Student: Which surface of the target does this nanobody cover?

Tutor: It covers a patch of short strands and flanking loops on the MIB/HERC2 domain of the chicken E3 ubiquitin-protein ligase MIB2. Every structure and binding outcome we discuss is a computed estimate, presumably sensible but never measured.

Student: The target sequence is: MDLDPYASMQVGMRVVRGVDWKWGSQDSGEGNVGTVVEIGRTGSPTTPDKTVVVQWDQGNRTNYRTGFQGAYDLLLYDNA

The starting nanobody is: EVQLVESGGGLVQPGGSLRLSCAASGFTFSSYLMSWVRQAPGKGLEWVATINQEGDGTDYVDSVKGRFTISRDNAKKSLYLQMNSLRAEDTAVYYCAKSQYIYSVGDYRGQGTLVTVSS

Modelled complex:
Amino acid sequence: MDLDPYASMQVGMRVVRGVDWKWGSQDSGEGNVGTVVEIGRTGSPTTPDKTVVVQWDQGNRTNYRTGFQGAYDLLLYDNA
Amino acid sequence: EVQLVESGGGLVQPGGSLRLSCAASGFTFSSYLMSWVRQAPGKGLEWVATINQEGDGTDYVDSVKGRFTISRDNAKKSLYLQMNSLRAEDTAVYYCAKSQYIYSVGDYRGQGTLVTVSS
């Protein structure tokens, strides 16, 4: 088990757009928060490994990269 | 009823180019992610590229980055794939796909258009 913070991503975690974001206003703008609602898995045709499905508070529900092809669309939301 | 009709496939030599088109009907085209998905002979479906609703976000499977360009025209309800520098391994049936998710083979696919890259 490595120490990749995305390896421990769980349903219910809160996220914002990340360093490799290129999906325009799907989140309704930088700083808006979404919730992880599904974790991707190897062999899935609709949610592959190293992606997660996010439901944005003010936007769409779709999947995003958490390491897929070496890229990261999301950051964990820090609400401290 | 969702309908997706692909065209533009054909036989091309390695290094050549083709432009695929997809005419969409039966849904609000501008509200959905659109993707190209391909199936090589004897293989499963492979996600190739996705474009977001506005057309300003795209991503590609690594094997085609720099060679293929996905685009859309929401007014014409059309999706496109410009394929340059084609290789034998690009030989496949190419499907236009309506998708809820970016990295997905889609919920609905058309009947496909065959691309053969061969000398």

Numbering runs sequentially along each chain, with no antibody scheme. How do the two meet?

Tutor: The binder's CDR3 lies along the target strand around T62 and N63 and reaches the loop at P45. CDR2 meets target K22, W23 and Q26, while framework residues touch target F68 and Q69.

Student: Binder N52 in CDR2 rests against target W23, and V105 in CDR3 contacts target P45. Does N52->K + V105->L improve recognition?

Tutor: No, predicted recognition is unaffected, so the start remains the running best. Both positions keep their contacts, and the lysine adds a hydrogen bond to the target W23 backbone, but binder Q100 loses its bond to target T62. Gains and losses may cancel.

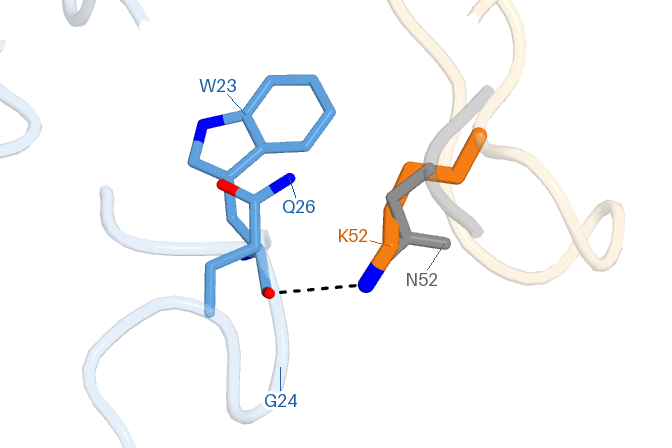
N52->K beside target W23, G24 and Q26, with the old side chain gray, the new one orange and target residues blue. Here and below, any dashes link polar atoms that lie close in one sampled model; the text goes by what most predictions agree on, which may be fewer bonds.

Student: Binder T58 in CDR2 hydrogen-bonds to target K22 through its backbone. Would I regret ordering T58->D?

Tutor: Not really; modelled binding is unchanged, and we keep the start. Aspartate makes the same backbone bond, which probably depends little on the side chain.

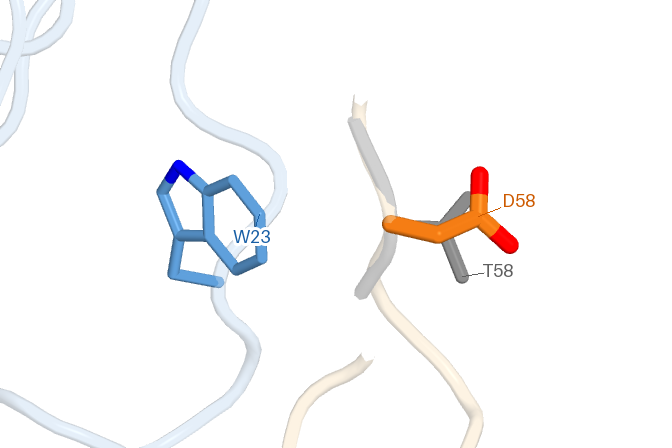
T58->D beside target W23.

Student: Binder Q100 in CDR3 has a backbone bond to target T62, and N52 touches target W23. Does binding rise after N52->D + Q100->K?

Tutor: No, it stays flat in the prediction, and neither replacement is kept. Both contacts survive, suggesting that these positions can accommodate a charge without profiting from it.

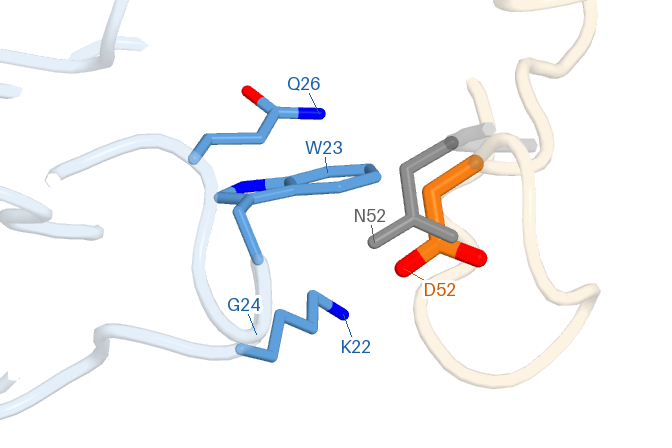
N52->D with target K22, W23, G24 and Q26.

Student: Binder Y32 in CDR1 has no lasting target contact, while Y101 in CDR3 lies across target T46, V53, T62 and N63. Would you estimate that Y32->H + Y101->N strengthens, weakens or preserves binding?

Tutor: Strengthens, by this estimate, and the variant becomes the running best. Binder H32 still makes no steady contact. N101 stays against target N63 and hydrogen-bonds to target T47 and the backbones of T46 and N63. A small amide plausibly suits this polar patch better than a ring, although the two replacements are not separated here.

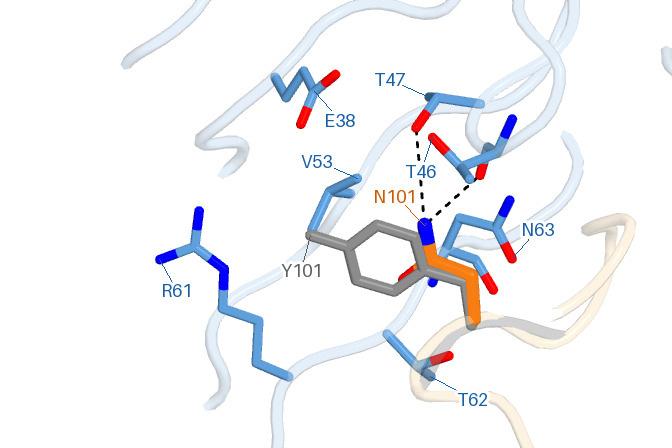
Y101->N among target T46, T47, V53, T62 and N63.

Student: Binder Q100 now bonds to the backbone of target R61 as well as to T62. Does Q100->H confer better recognition?

Tutor: No, computed recognition worsens, so glutamine stays. Histidine keeps only the bond to target T62, binder N101 loses its bond to target T47, and binder K65 sits near the like-charged target R65. The rigid ring may unsettle its neighbours.

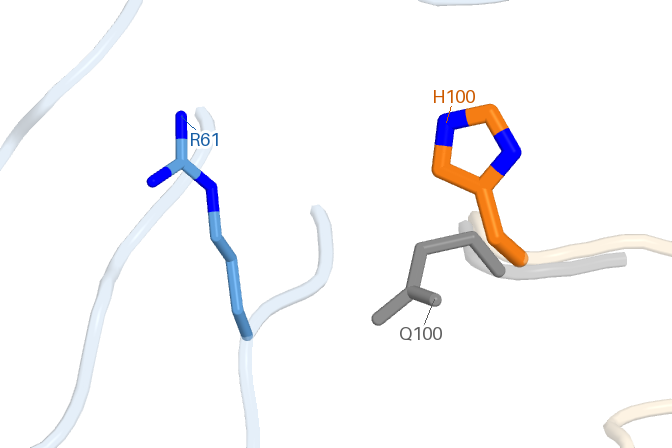
Q100->H beside target R61.

Student: Binder D59 in CDR2 touches target K22 and W23 and forms salt bridges with K22 and R65. Is D59->K an order I'd regret?

Tutor: Probably; predicted binding gets far worse, and it is dropped. Lysine reaches target D73 and the D20 backbone, but gives up both original salt bridges and puts positive charge near target R65. Binder W47, T58 and Y60 also lose contacts. The target's two basic residues apparently call for an acidic partner.

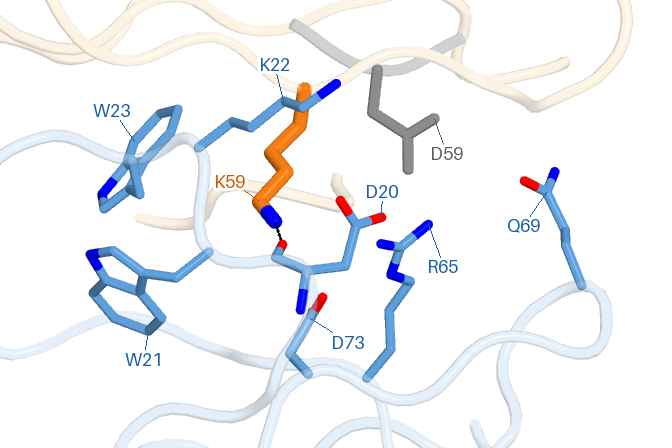
D59->K among target D20, K22, W23, R65 and D73.

Student: In CDR3, binder I102 nestles against target W23, T62 and Y64, and S104 touches target T46. Tell me whether binding rises after I102->F + S104->Q.

Tutor: No, it is predicted to fall steeply, so the running best stands. The variant has no reliable placement on the target, leaving no contacts to interpret. Phenylalanine may be too bulky there, but either replacement could be responsible.

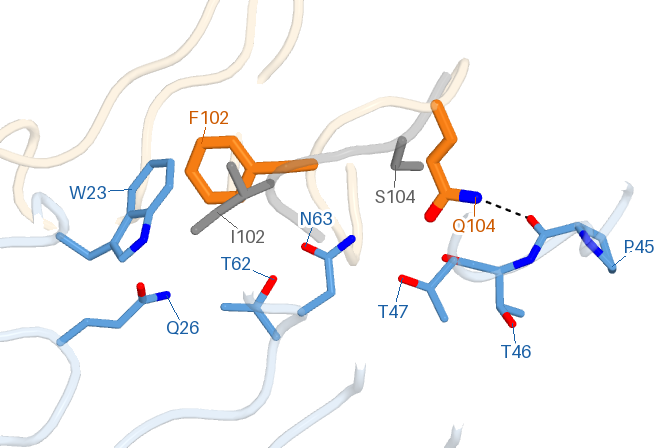
I102->F + S104->Q with target W23, P45, T46, T62 and N63.

Student: Binder Q100 bonds to target R61 and T62, and N101 to target T46, T47 and N63. What is your best estimate for Q100->K + N101->Y?

Tutor: Weaker binding, by this estimate, and both are set aside. Lysine loses the bond to target R61, and tyrosine spreads over its old patch without the asparagine's hydrogen bonds. Since Q100->K was tolerated in an earlier pair, losing the asparagine is the likelier cause.

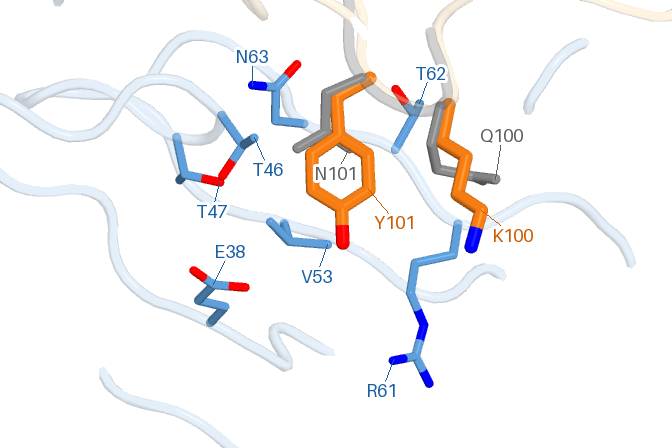
Q100->K + N101->Y with target T46, T47, V53, R61, T62 and N63.

Student: Besides touching target W23, T62 and Y64, binder I102 bonds through its backbone to target T62 and N63. Does I102->S improve recognition?

Tutor: No, modelled recognition becomes much worse, so isoleucine stays. Serine keeps the backbone bonds and still touches target W23, even adding a hydrogen bond to T62, but the packing against target T62 and Y64 disappears. A well-fitted hydrophobic side chain seems worth more here than another polar bond.

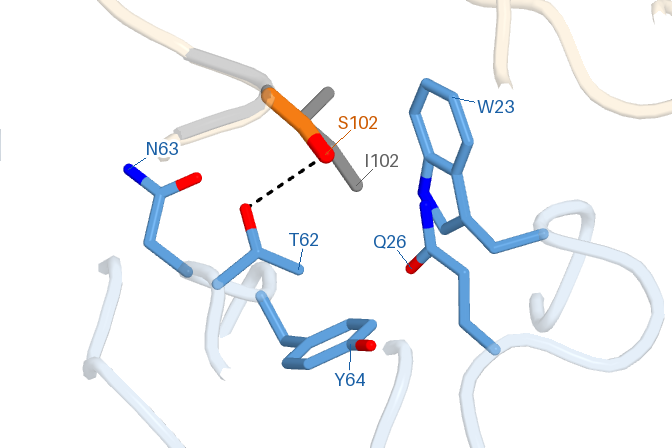
I102->S among target W23, T62, N63 and Y64.

Student: Going back to binder Q100 and its bonds to target R61 and T62, would I regret Q100->E?

Tutor: Not really; expected binding is about the same, and the running best keeps glutamine. Glutamate retains the backbone bond to target T62 and loses the one to R61. That suggests the missing R61 bond alone does not explain histidine's result.

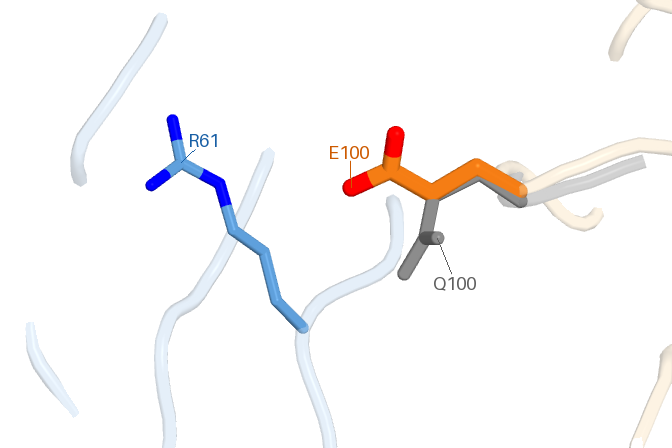
Q100->E beside target R61.

Student: Binder L33 in CDR1 only grazes target Q26 and T62. Can you determine whether binding rises after L33->I?

Tutor: Yes, it rises in the prediction, giving a new running best. Isoleucine brushes the same two residues just as lightly, so the contacts do not explain the gain.

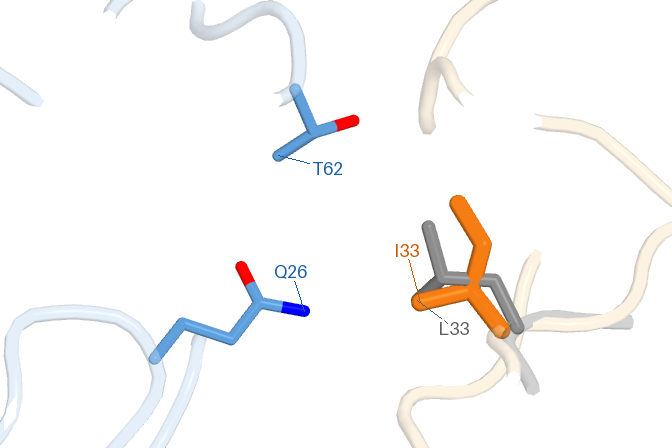
L33->I near target Q26 and T62.

Student: Binder G57 in CDR2 is only just within reach of target K22 and W23. Does G57->M strengthen, weaken or preserve binding?

Tutor: It weakens computed binding, so glycine stays. Methionine settles against target W23, and CDR3 gains hydrogen bonds, but binder Q53 loses its bond to target Q26 and binder Y103 its contact with target P48. Fitting a side chain here may strain the loop.

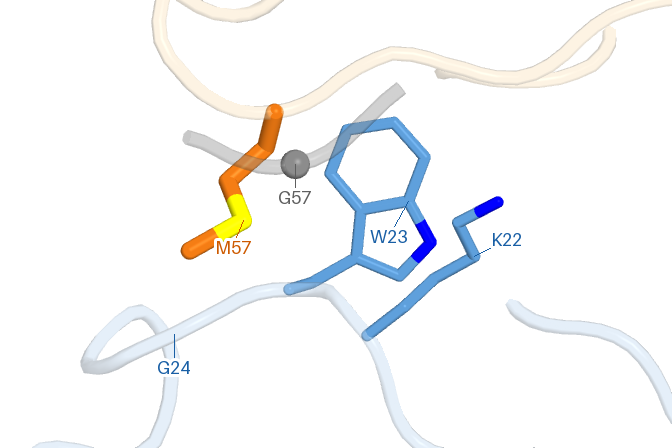
G57->M with target K22, W23 and G24.

Student: Binder N52 still leans on target W23, and V105 touches target P45 and shares a backbone bond with it. Is recognition improved by N52->W + V105->Y?

Tutor: No, predicted recognition is far worse, and the pair is discarded. No trustworthy bound arrangement emerges. Two large aromatics may crowd the interface, but their effects cannot be separated.

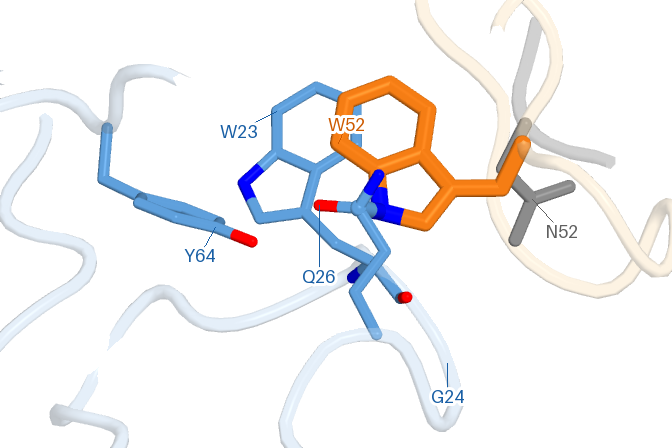
N52->W with target W23, G24, Q26 and Y64.

Student: Binder G106 in CDR3 has no stable target contact, while N52 has target W23. Would I regret ordering N52->L + G106->A?

Tutor: No, the pair improves predicted binding and joins the running best. Leucine lies against both target W23 and Q26. Alanine touches target P45 and forms a backbone-to-backbone bond with it, and binder S104 also bonds to that proline's backbone. Modest nonpolar side chains may improve the fit at either site or both.

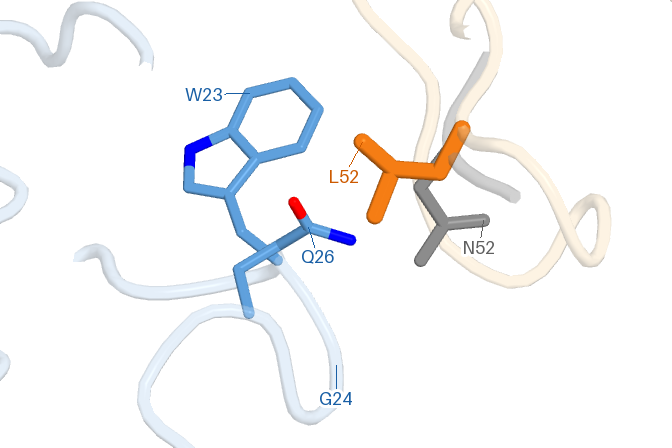
N52->L beside target W23, G24 and Q26.

Student: Binder Q100 holds target R61 and T62, while N101 now bonds to target T46 and T47 and rests on N63. Does binding rise with Q100->W + N101->H?

Tutor: No, modelled binding falls, and neither is kept. Tryptophan lies against target T46, and histidine against target T46, V53 and N63, but the hydrogen bonds from both positions vanish. Ring packing again appears a poor substitute for them.

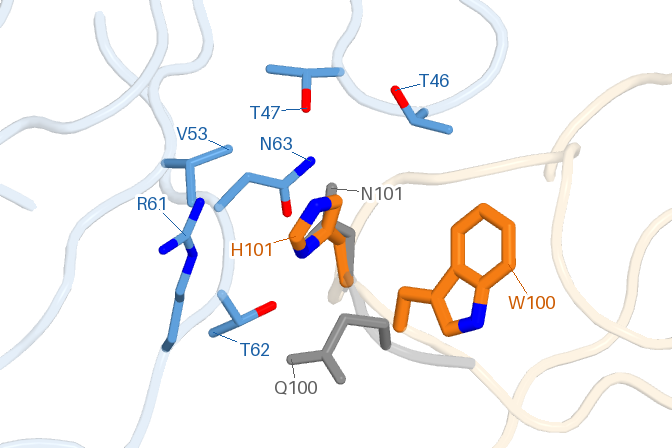
Q100->W + N101->H with target T46, T47, V53, R61, T62 and N63.

Student: Binder V105 and A106 both touch target P45 and bond to its backbone. Would V105->T + A106->G strengthen, weaken or preserve binding?

Tutor: Preserve it, by this estimate, so the running best is unchanged. Glycine nearly loses touch with target P45, but threonine adds a hydrogen bond to that backbone, and binder D62 gains one to target Q69. Either these compensate, or binder L52 supplies most of the earlier gain.

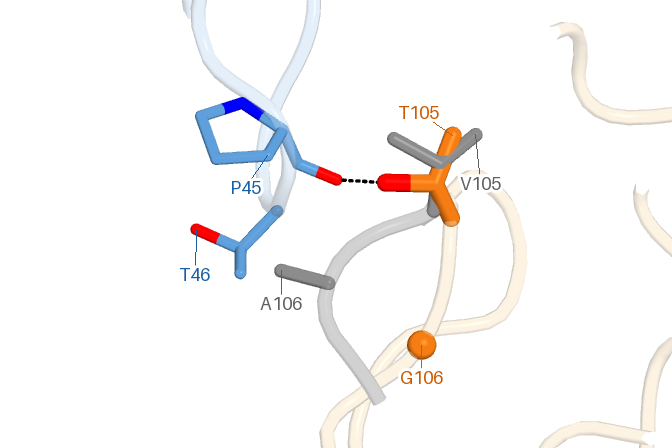
V105->T + A106->G beside target P45 and T46.

Student: Binder D59 pairs with target K22 and R65. In CDR3, Y103 contacts target W23, P48, T51, N63, R65 and F68, with hydrogen bonds to N63 and R65. Does D59->E + Y103->S improve recognition?

Tutor: No, computed recognition worsens greatly, and the variant is dropped. Its position on the target is too uncertain to read contacts from. Serine probably cannot fill the tyrosine's space, though the longer glutamate could also upset the salt bridges.

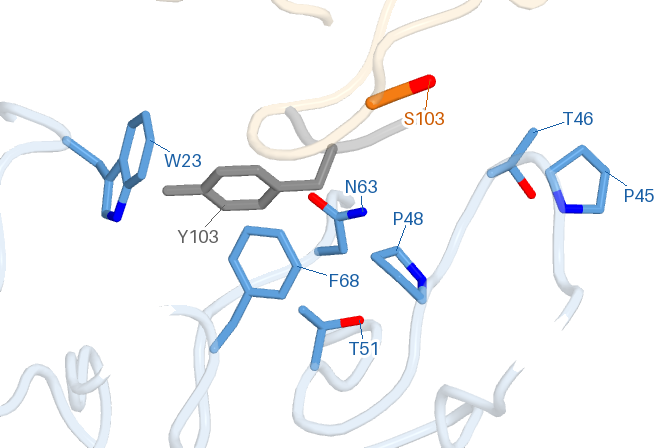
Y103->S among target W23, P48, T51, N63 and F68.

Student: Which design comes out best overall?

Tutor: The one carrying Y32->H + L33->I + N52->L + Y101->N + G106->A. It is predicted to bind far better than the start, with a confidently modelled interface.

Its sequence is: EVQLVESGGGLVQPGGSLRLSCAASGFTFSSHIMSWVRQAPGKGLEWVATILQEGDGTDYVDSVKGRFTISRDNAKKSLYLQMNSLRAEDTAVYYCAKSQNIYSVADYRGQGTLVTVSS

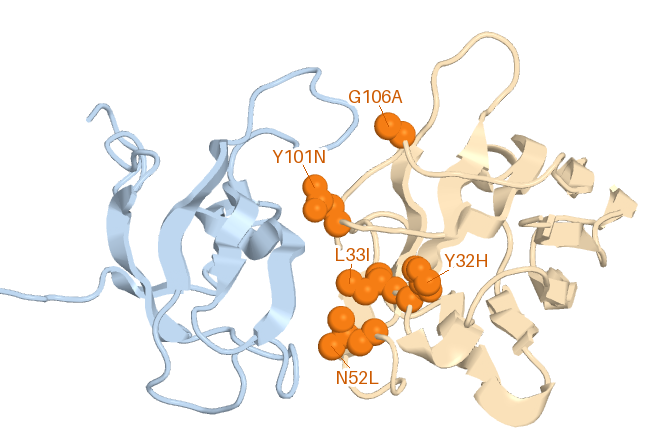
The whole final complex, with the target pale blue, the binder pale orange and side chains that differ from the start as orange spheres.

Student: So what does this target want from a binder?

Tutor: The predictions favor a CDR3 whose backbone bonds to target T62 and N63, with a branched hydrophobic residue at binder 102 against target W23 and Y64. They also favor aspartate at binder 59, facing target K22 and R65, and isoleucine at binder 33, which rests on target T62 in the final design.

With less certainty, since these come from paired replacements, they favor tyrosine at binder 103, a small hydrogen-bonding amide at 101, leucine at 52, and compact residues at 104 to 106 along target P45. Binder 58 tolerates aspartate, and 100 tolerates flexible polar side chains.

In the binder, the predictions argue against positive charge at 59, a small polar residue at 102, methionine at 57 and rings at 100 or 101. Large aromatics at 52, 102 or 105 and shrinking 103 also look risky, although each appears only alongside another replacement.